# Comparing antibody variants against an acyl carrier protein

The target is an acyl carrier protein from Legionellaceae.

Target sequence: MKITDEELKKIISKLSGSKADDIQDDTALIEDLHLDSLKIVELLAILSEEYQLEVSEEDAMNFHTYKDLYDFTQA

Starting antibody Fv, with its heavy chain (HC) and light chain (LC) each numbered sequentially: VH: QITLKESGPTLVKPTQTLTLTCTVSGFSLNYLNVNWIRQPPGKALEWLGVIAAFNNKAYNAAFMSRLTITKDNSKNQVVLTMNNMDPVDTATYYCARIYVIPKSKDNIYWGQGTLVTVSS VL: DIQMTQSPSSLSASVGDRVTITCKASQDAIRFVAWYQQKPGKAPKLLIYDADILKTGVPDRFSGSGYGTDFTFTISSLQPEDIATYFCQQYFDRPYTFGQGTKLEIK

Predicted structure:
């Protein structure tokens, strides 16, 4: 079953310390949420383990905003 | 189920380099983070560092000048290298998986540890 | 860095007593706190993770609670085999940090 918008925002909220309600489509993962590379790969590990989504390093380099990430999870 | 096992020398002389290997089974190392943690005798545990996906790493600032963590996904192994060992570095060294996730199963797995003594 | 301040540092109690140990985080750790039991010469044994989740196979006399900065670990009815040092760990932010421990003895 695909991850929902609400579920993905909750995971990002846990990792970033930001409120889930403050995360918008154009929210920048690094610049707005201050996610460093280790927190981003922890997010990818969660997607792999809990949602069976495999993310290549090349794919991960293209995730700039929340929408980039959410759209990837829906493909 | 995930298991982690530390291996390497139990005695190291001062100034020498320690090399410890953590062998992981029951899960692919591709996304699995592996932490190194130590406990000096009678003291609190100290986190040393982590290696995660895409060779991403972080080290505890207190150790980073002499600490290297690497991994080989094909062997399911993570290697700790710590330079210039001193008697104060005598400790039991652990590798562990620790991560922040929604629960679908237990989040935290520790190896059984290996005691490293630094002595002349 | 998030510091974990654990209290008390030692505790003496009788079999059957309720035992409570606390950890206070210097910054918000959300719910990412674990509790361990460690007996002399042995590896730490995980009891509780994510503040209140009992690890599979751990007796239900052990429990945990808390959110944010204040975390509590409880043994509801102390047993003789519970003599050990207990400590907390936060794993929300790096470096991961540990409480200094509570040495539990039985009267």
């Amino acid at each position: 079953m695909k991850i929902t918008d609400e579920e993905l925002k909750k995971i990002i909220s846990k990792l970033s310390g930001s409120k889930a309600d403050d995360i918008q489509d154009d929210t920048a993962l690094i610049e707005d949420l201050h996610l460093d590379s280790l927190k981003i790969v922890e997010l990818l590990a969660i997607l792999s383990e809990e949602y069976q989504l495999e993310v290549s390093e090349e794919d991960a380099m293209n995730f700039h905003t929340y929408k980039d990430l959410y759209d990837f999870t829906q493909a | 189920q995930i298991t982690l096992k530390e291996s390497g020398p139990t005695l190291v002389k001062p100034t020498q380099t320690l090399t410890l290997t953590c062998t992981v089974s029951g899960f692919s190392l591709n996304y699995l983070n592996v932490n190194w943690i130590r406990q000096p005798p009678g003291k609190a545990l100290e986190w040393l560092g982590v290696i995660a996906a895409f060779n991403n790493k972080a080290y505890n600032a207190a150790f980073m000048s002499r600490l290297t963590i690497t991994k080989d996904n094909s062997k399911n192994q993570v290697v700790l290298t710590m330079n210039n060992m001193d008697p104060v570095d005598t400790a039991t060294y652990y590798c562990a998986r620790i991560y922040v996730i929604p629960k679908s199963k237990d989040n935290i797995y520790w190896g059984q540890g290996t005691l490293v003594t630094v002595s002349s | 860095d998030i510091q974990m301040t654990q209290s008390p540092s030692s505790l003496s109690a009788s079999v059957g007593d309720r035992v409570t140990i606390t950890c206070k985080a210097s910054q918000d750790a959300i719910r990412f706190v674990a509790w361990y039991q460690q007996k002399p010469g042995k590896a730490p044994k995980l009891l509780i993770y994510d503040a209140d989740i009992l690890k599979t196979g751990v007796p239900d006399r052990f429990s945990g609670s808390g959110y944010g900065t204040d975390f509590t670990f409880t043994i509801s009815s102390l047993q003789p085999e519970d003599i050990a040092t207990y400590f907390c760990q936060q794993y929300f932010d790096r470096p991961y940090t540990f409480g200094q421990g509570t040495k539990l003895e039985i009267k």

Every structure and binding effect described here is a computational prediction, not a measurement.

## Round 1: HC L32H

The HC L32H form is predicted to perform better against the target than the starting design. Leucine at this CDR-H1 position has no lasting contact, whereas histidine rests against A45 and E49 on a target helix. Its compact, polar ring probably suits a surface that pairs a methyl group with a carboxylate. HC V100 also gains contacts with target L15 and E42. This variant becomes the current lead.

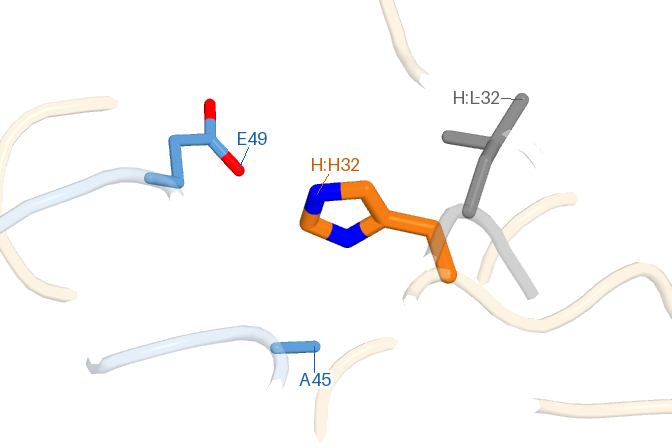
HC L32H beside target A45 and E49, with the old side chain gray, the new one orange and target residues blue. These views use one predicted model apiece and draw its polar contacts as dashes; only those that persist from model to model count as bonds in the text.

## Round 2: HC N56V

The HC N56V change is computed to be roughly neutral for binding. This CDR-H2 residue trades a hydrogen bond to target S37 for packing against S37 and L38, and the two may be worth about the same. The lead keeps asparagine.

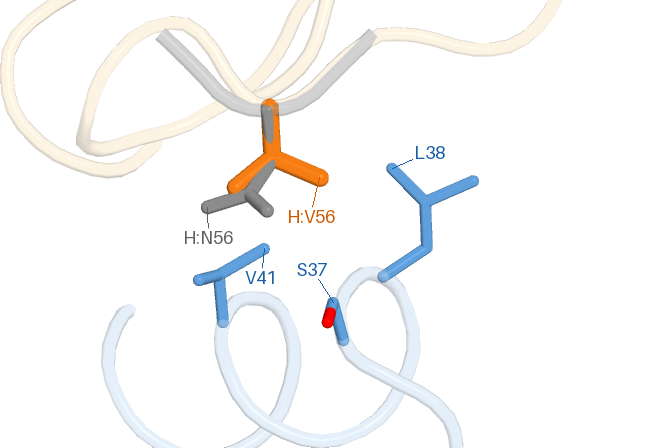
HC N56V with target S37, L38 and V41.

## Round 3: HC Y31Q/F54N/Y99F

One would expect HC Y31Q/F54N/Y99F to bind far more weakly than the current lead. No reliable bound arrangement emerges. In the lead, HC Y31 hydrogen-bonds to target E54 and the V55 backbone, HC F54 covers target V41 and L44, and HC Y99 hydrogen-bonds to target E49. Losing either ring or the HC Y99 hydroxyl could be responsible.

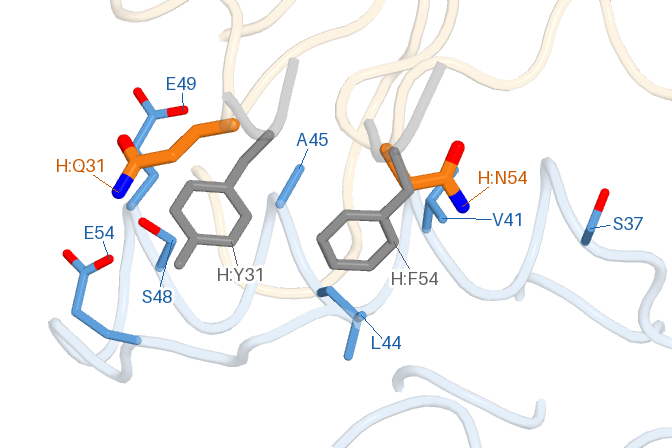
HC Y31Q/F54N laid onto the lead's pose, near target V41, L44, A45, S48 and E54.

## Round 4: HC F54Y

With HC F54Y alone, predicted affinity drops sharply. Phenylalanine lies against target V41, L44, S56 and E57, while the tyrosine variant cannot be placed with confidence. The added hydroxyl may lack room, or be costly to bury beside hydrophobic side chains.

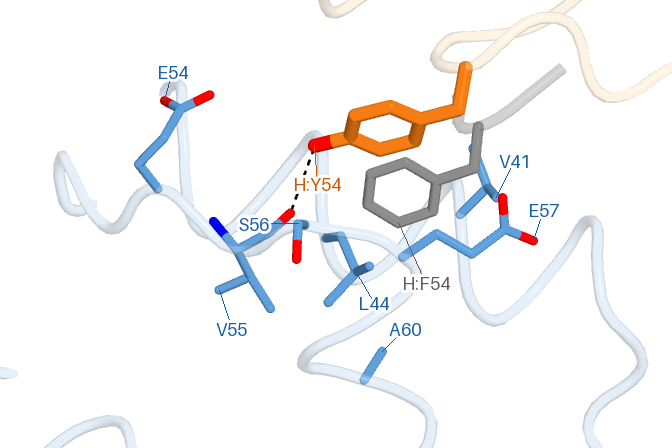
HC F54Y among target V41, L44, S56 and E57.

## Round 5: HC Y99R and LC R31Q/R94K

The form combining HC Y99R with LC R31Q/R94K is predicted to perform worse than the current lead. In CDR-H3, arginine replaces tyrosine's packing and hydrogen bond with salt bridges to target E42 and E49. LC Q31 removes a positive charge near target K14, and LC K94 keeps the bridge to target D36.

That sounds favorable, but HC K103 and S104 lose contacts with target E50. No single mutation can be blamed.

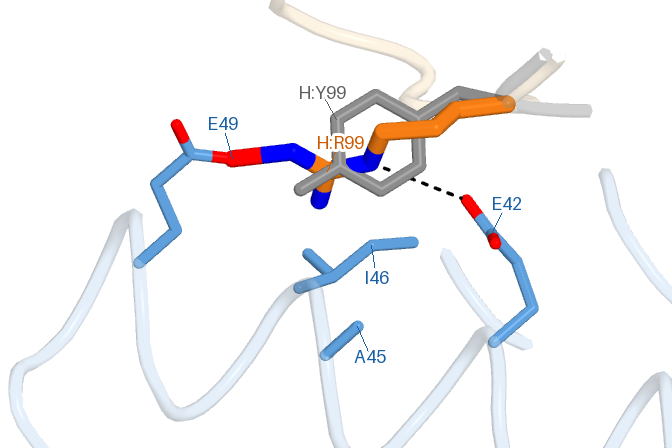
HC Y99R with target E42, A45, I46 and E49.

## Round 6: HC A53Y

The HC A53Y change badly hurts modelled binding. This CDR-H2 alanine sits against target V41, and with tyrosine there is no convincing complex. A space that fits a methyl group probably cannot take a ring.

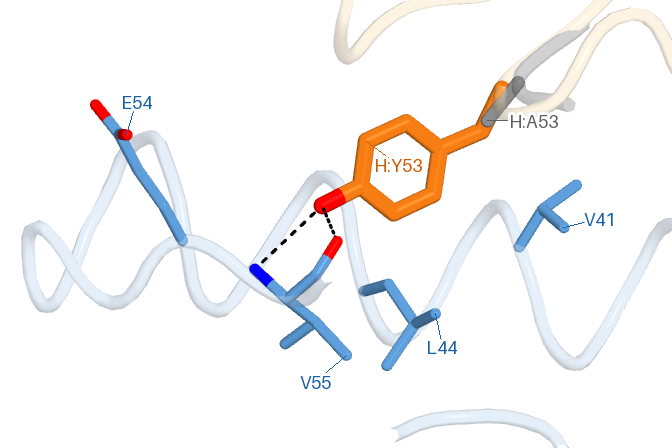
HC A53Y near target V41, L44, E54 and V55.

## Round 7: HC A53I

The HC A53I variant is expected to bind far more weakly than the current lead. Isoleucine is a natural chemical partner for target V41, yet it too leaves the binding mode unresolved. Together with the tyrosine result, this suggests a size limit.

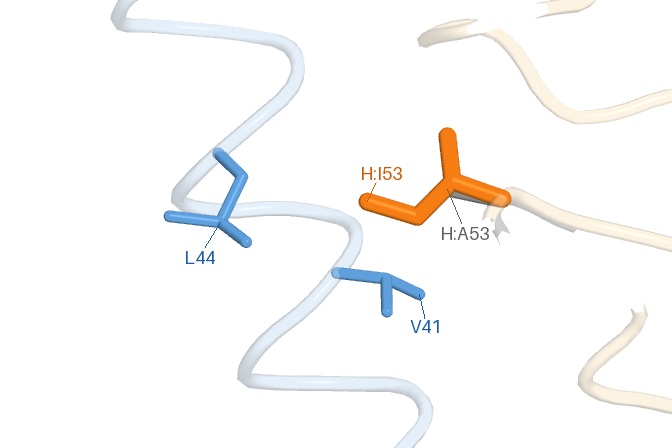
HC A53I beside target V41 and L44.

## Round 8: HC K103N

With HC K103N, predicted affinity stays about where it is. Asparagine gives up this CDR-H3 lysine's hydrogen bond to target Y51 but still leans on E50, so that bond appears dispensable. The mutation is not carried forward.

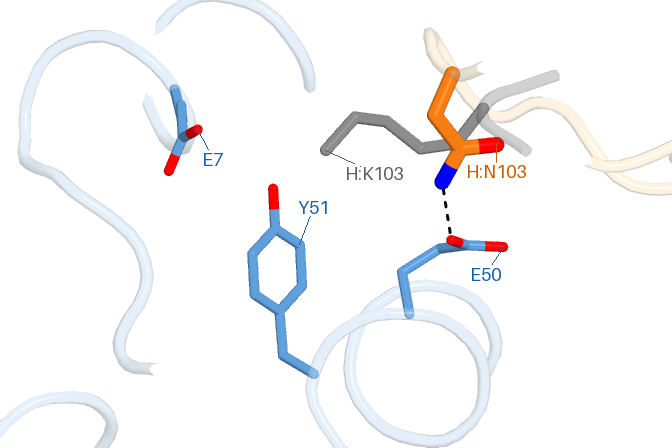
HC K103N with target E7, E50 and Y51.

## Round 9: HC A58Y

The HC A58Y form is computed to perform far worse than the current lead. The CDR-H2 alanine only grazes target L38, and the variant has no dependable docked structure. Tyrosine may crowd the target or its own loop, since light contact need not mean spare room.

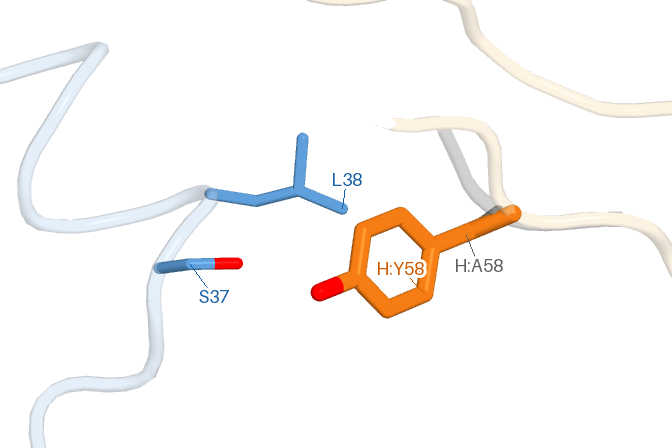
HC A58Y laid onto the lead's pose, near target S37 and L38.

## Round 10: HC K57E

The HC K57E change hurts predicted binding. Either side chain merely brushes target L38, so direct contacts do not explain it. Reversing this CDR-H2 charge may be unfavorable against an acidic target, and CDR-H3 also loses backbone hydrogen bonds to target E42 and E50.

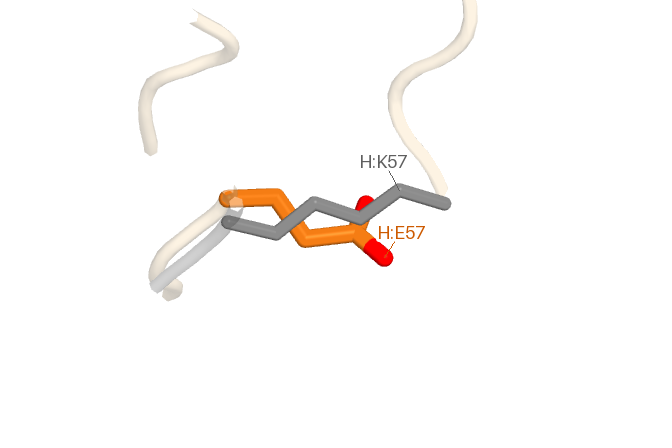
HC K57E, with no target residue close enough to draw.

## Round 11: HC H32Y

One would expect HC H32Y to bind more weakly than the current lead. Tyrosine still touches target E49 but loses A45. Target E49 also loses its salt bridge with HC R97 and its hydrogen bond with HC Y99, suggesting that the larger ring fits this neighborhood less well. Histidine stays.

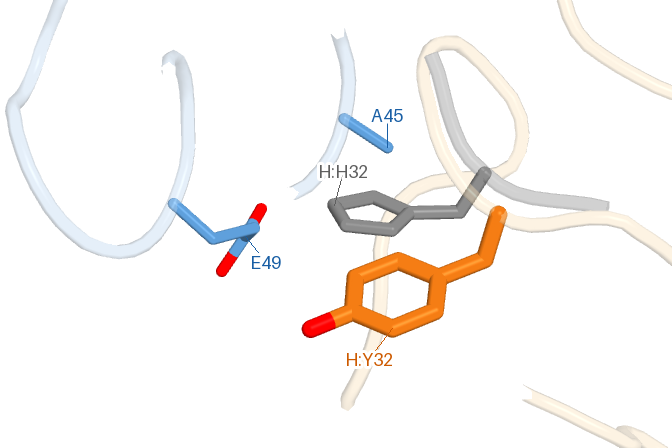
HC H32Y beside target A45 and E49.

## Round 12: HC V50F/V100N/I101H

With HC V50F/V100N/I101H, affinity is predicted to fall steeply. In the lead, HC V50 meets target L38, HC V100 meets target L15 and E42, and HC I101 meets target I11, K14 and L15. The variant yields no trustworthy pose. Added bulk or polarity against these largely hydrophobic partners could be the cause, but the effects cannot be separated.

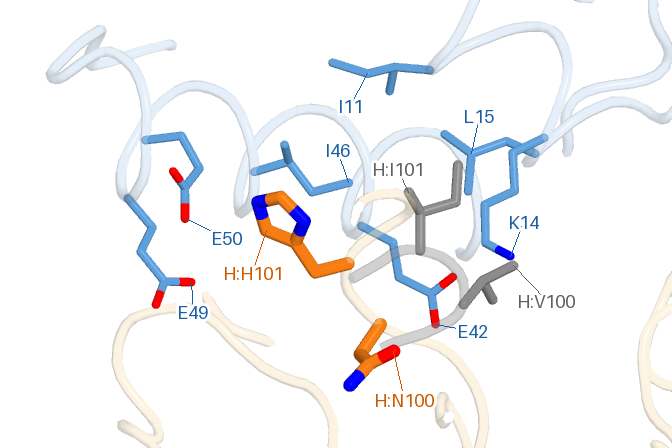
HC V100N/I101H near target I11, K14, L15 and E42.

## Round 13: HC I101G

The HC I101G form is predicted to perform far better than the current lead. Isoleucine's packing against target I11, K14 and L15 gives way to glancing contacts with K14, I46 and E50.

The benefit seems to come from the neighbors. The HC V100 backbone now hydrogen-bonds to target K14, HC Y99 switches its hydrogen bond from target E49 to E50, and HC Y31 reaches target L44. Small, flexible glycine may let CDR-H3 settle into a better fit, outweighing losses such as the bridge from HC R97 to target E49. This becomes the current lead.

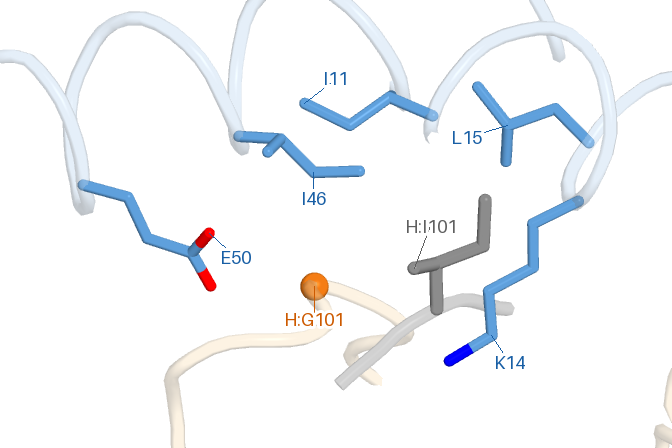
HC I101G with target I11, K14, L15, I46 and E50.

## Round 14: HC Y99K

The HC Y99K change severely hurts computed binding. Tyrosine now lies across target A45, I46 and E49 while hydrogen-bonding to E50, and with lysine no clear binding mode remains. Despite the nearby glutamates, a positive charge apparently cannot replace the ring, which is consistent with the arginine variant in round 5.

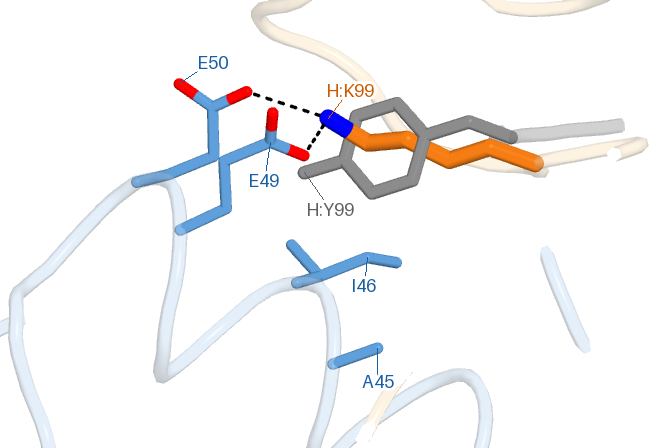
HC Y99K near target A45, I46, E49 and E50.

## Round 15: LC F32Y/F92L/Y96F

The LC F32Y/F92L/Y96F variant is expected to bind far more weakly than the current lead. In CDR-L1, Y32 keeps the packing against target K14 and adds a hydrogen bond to its backbone. In CDR-L3, L92 retains a backbone bond to target K39 but loses target S16, while F96 loses a faint contact with target E42. The salt bridge from HC K103 to target E7 also disappears. Which of these conservative swaps matters most is unclear.

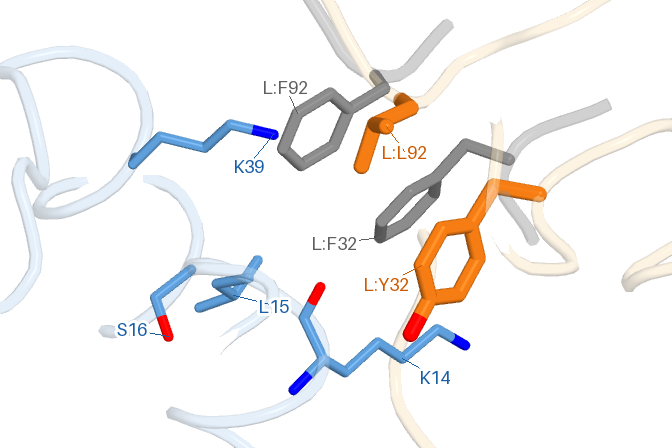
LC F32Y/F92L with target K14, L15, S16 and K39.

## Round 16: HC V100E/S104R and LC R94I

With HC V100E/S104R and LC R94I, predicted affinity decreases greatly. The HC positions lose their backbone hydrogen bonds to target K14 and E50, respectively, and uncharged LC I94 cannot keep the salt bridge to target D36. The antibody shifts, and HC Y31 loses its hold on target L44 and E54. Any of these mutations might drive the movement.

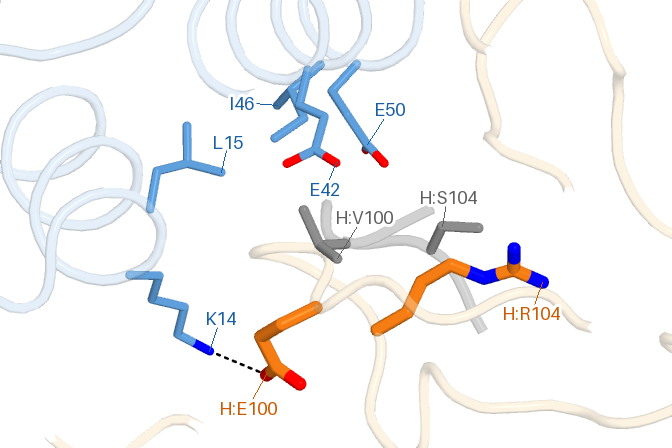
HC V100E/S104R near target K14, L15, E42, I46 and E50.

## Round 17: HC P102M and LC R31E/F32L

The form combining HC P102M with LC R31E/F32L is predicted to perform better than the current lead. Where proline touches target I11, HC M102 lies against target K14 and makes a backbone hydrogen bond to target E50, plausibly using the amide hydrogen that proline lacks.

LC L32 preserves phenylalanine's contact with target K14. LC E31 only skims that lysine, but offers a complementary charge where arginine has no steady contact. HC G101 and LC I30 also engage target K14. The mutations are kept together, with their individual contributions unknown.

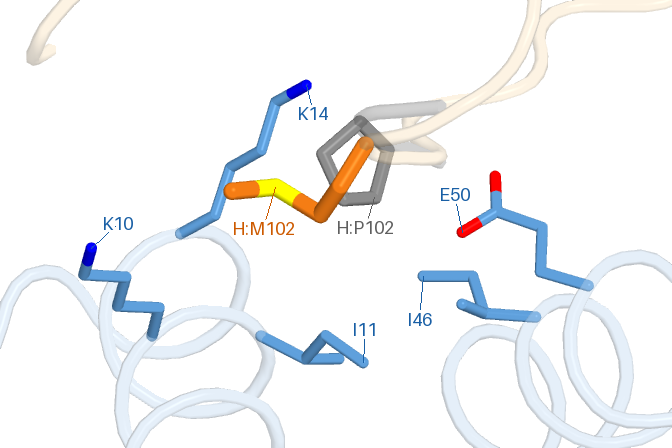
HC P102M with target K10, I11, K14, I46 and E50.

## What this target wants from a binder

The best design overall is the round 17 variant, carrying HC L32H/I101G/P102M and LC R31E/F32L. Its predicted binding is far better than that of the start, and its interface is confidently modelled.

Final sequence: VH: QITLKESGPTLVKPTQTLTLTCTVSGFSLNYHNVNWIRQPPGKALEWLGVIAAFNNKAYNAAFMSRLTITKDNSKNQVVLTMNNMDPVDTATYYCARIYVGMKSKDNIYWGQGTLVTVSS VL: DIQMTQSPSSLSASVGDRVTITCKASQDAIELVAWYQQKPGKAPKLLIYDADILKTGVPDRFSGSGYGTDFTFTISSLQPEDIATYFCQQYFDRPYTFGQGTKLEIK

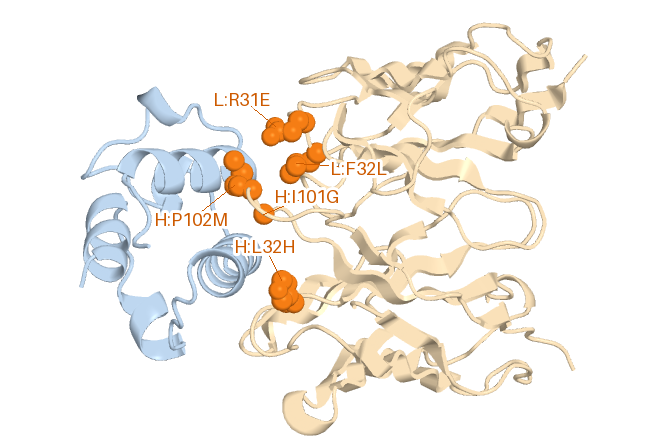
The final complex, with the target pale blue, the binder pale orange and side chains that differ from the start as orange spheres.

Along the target helix running from S37 to Y51, the predictions favor rings: tyrosine at HC 31 and 99, histidine at HC 32 and phenylalanine at HC 54. The tyrosines and histidine combine packing with hydrogen bonds to glutamates, while phenylalanine covers target V41 and L44. Small alanines suit HC 53 and 58, whereas HC 56 tolerates asparagine or valine.

Around target K14, they favor glycine at HC 101, backbone hydrogen bonds from CDR-H3, hydrophobic packing from HC M102 and LC I30 and L32, and a salt bridge from LC D50. Elsewhere, LC F92 covers target S16 and G17, LC R94 pairs with target D36 and E42, and HC K103 pairs with target E7, though no LC position is tested alone.

The predictions argue against bulk at HC 53 or 58, tyrosine at HC 32 or 54, glutamate at HC 57, and trading the HC Y99 ring for a positive charge. Even on this acidic target, they appear to favor a good fit over extra salt bridges.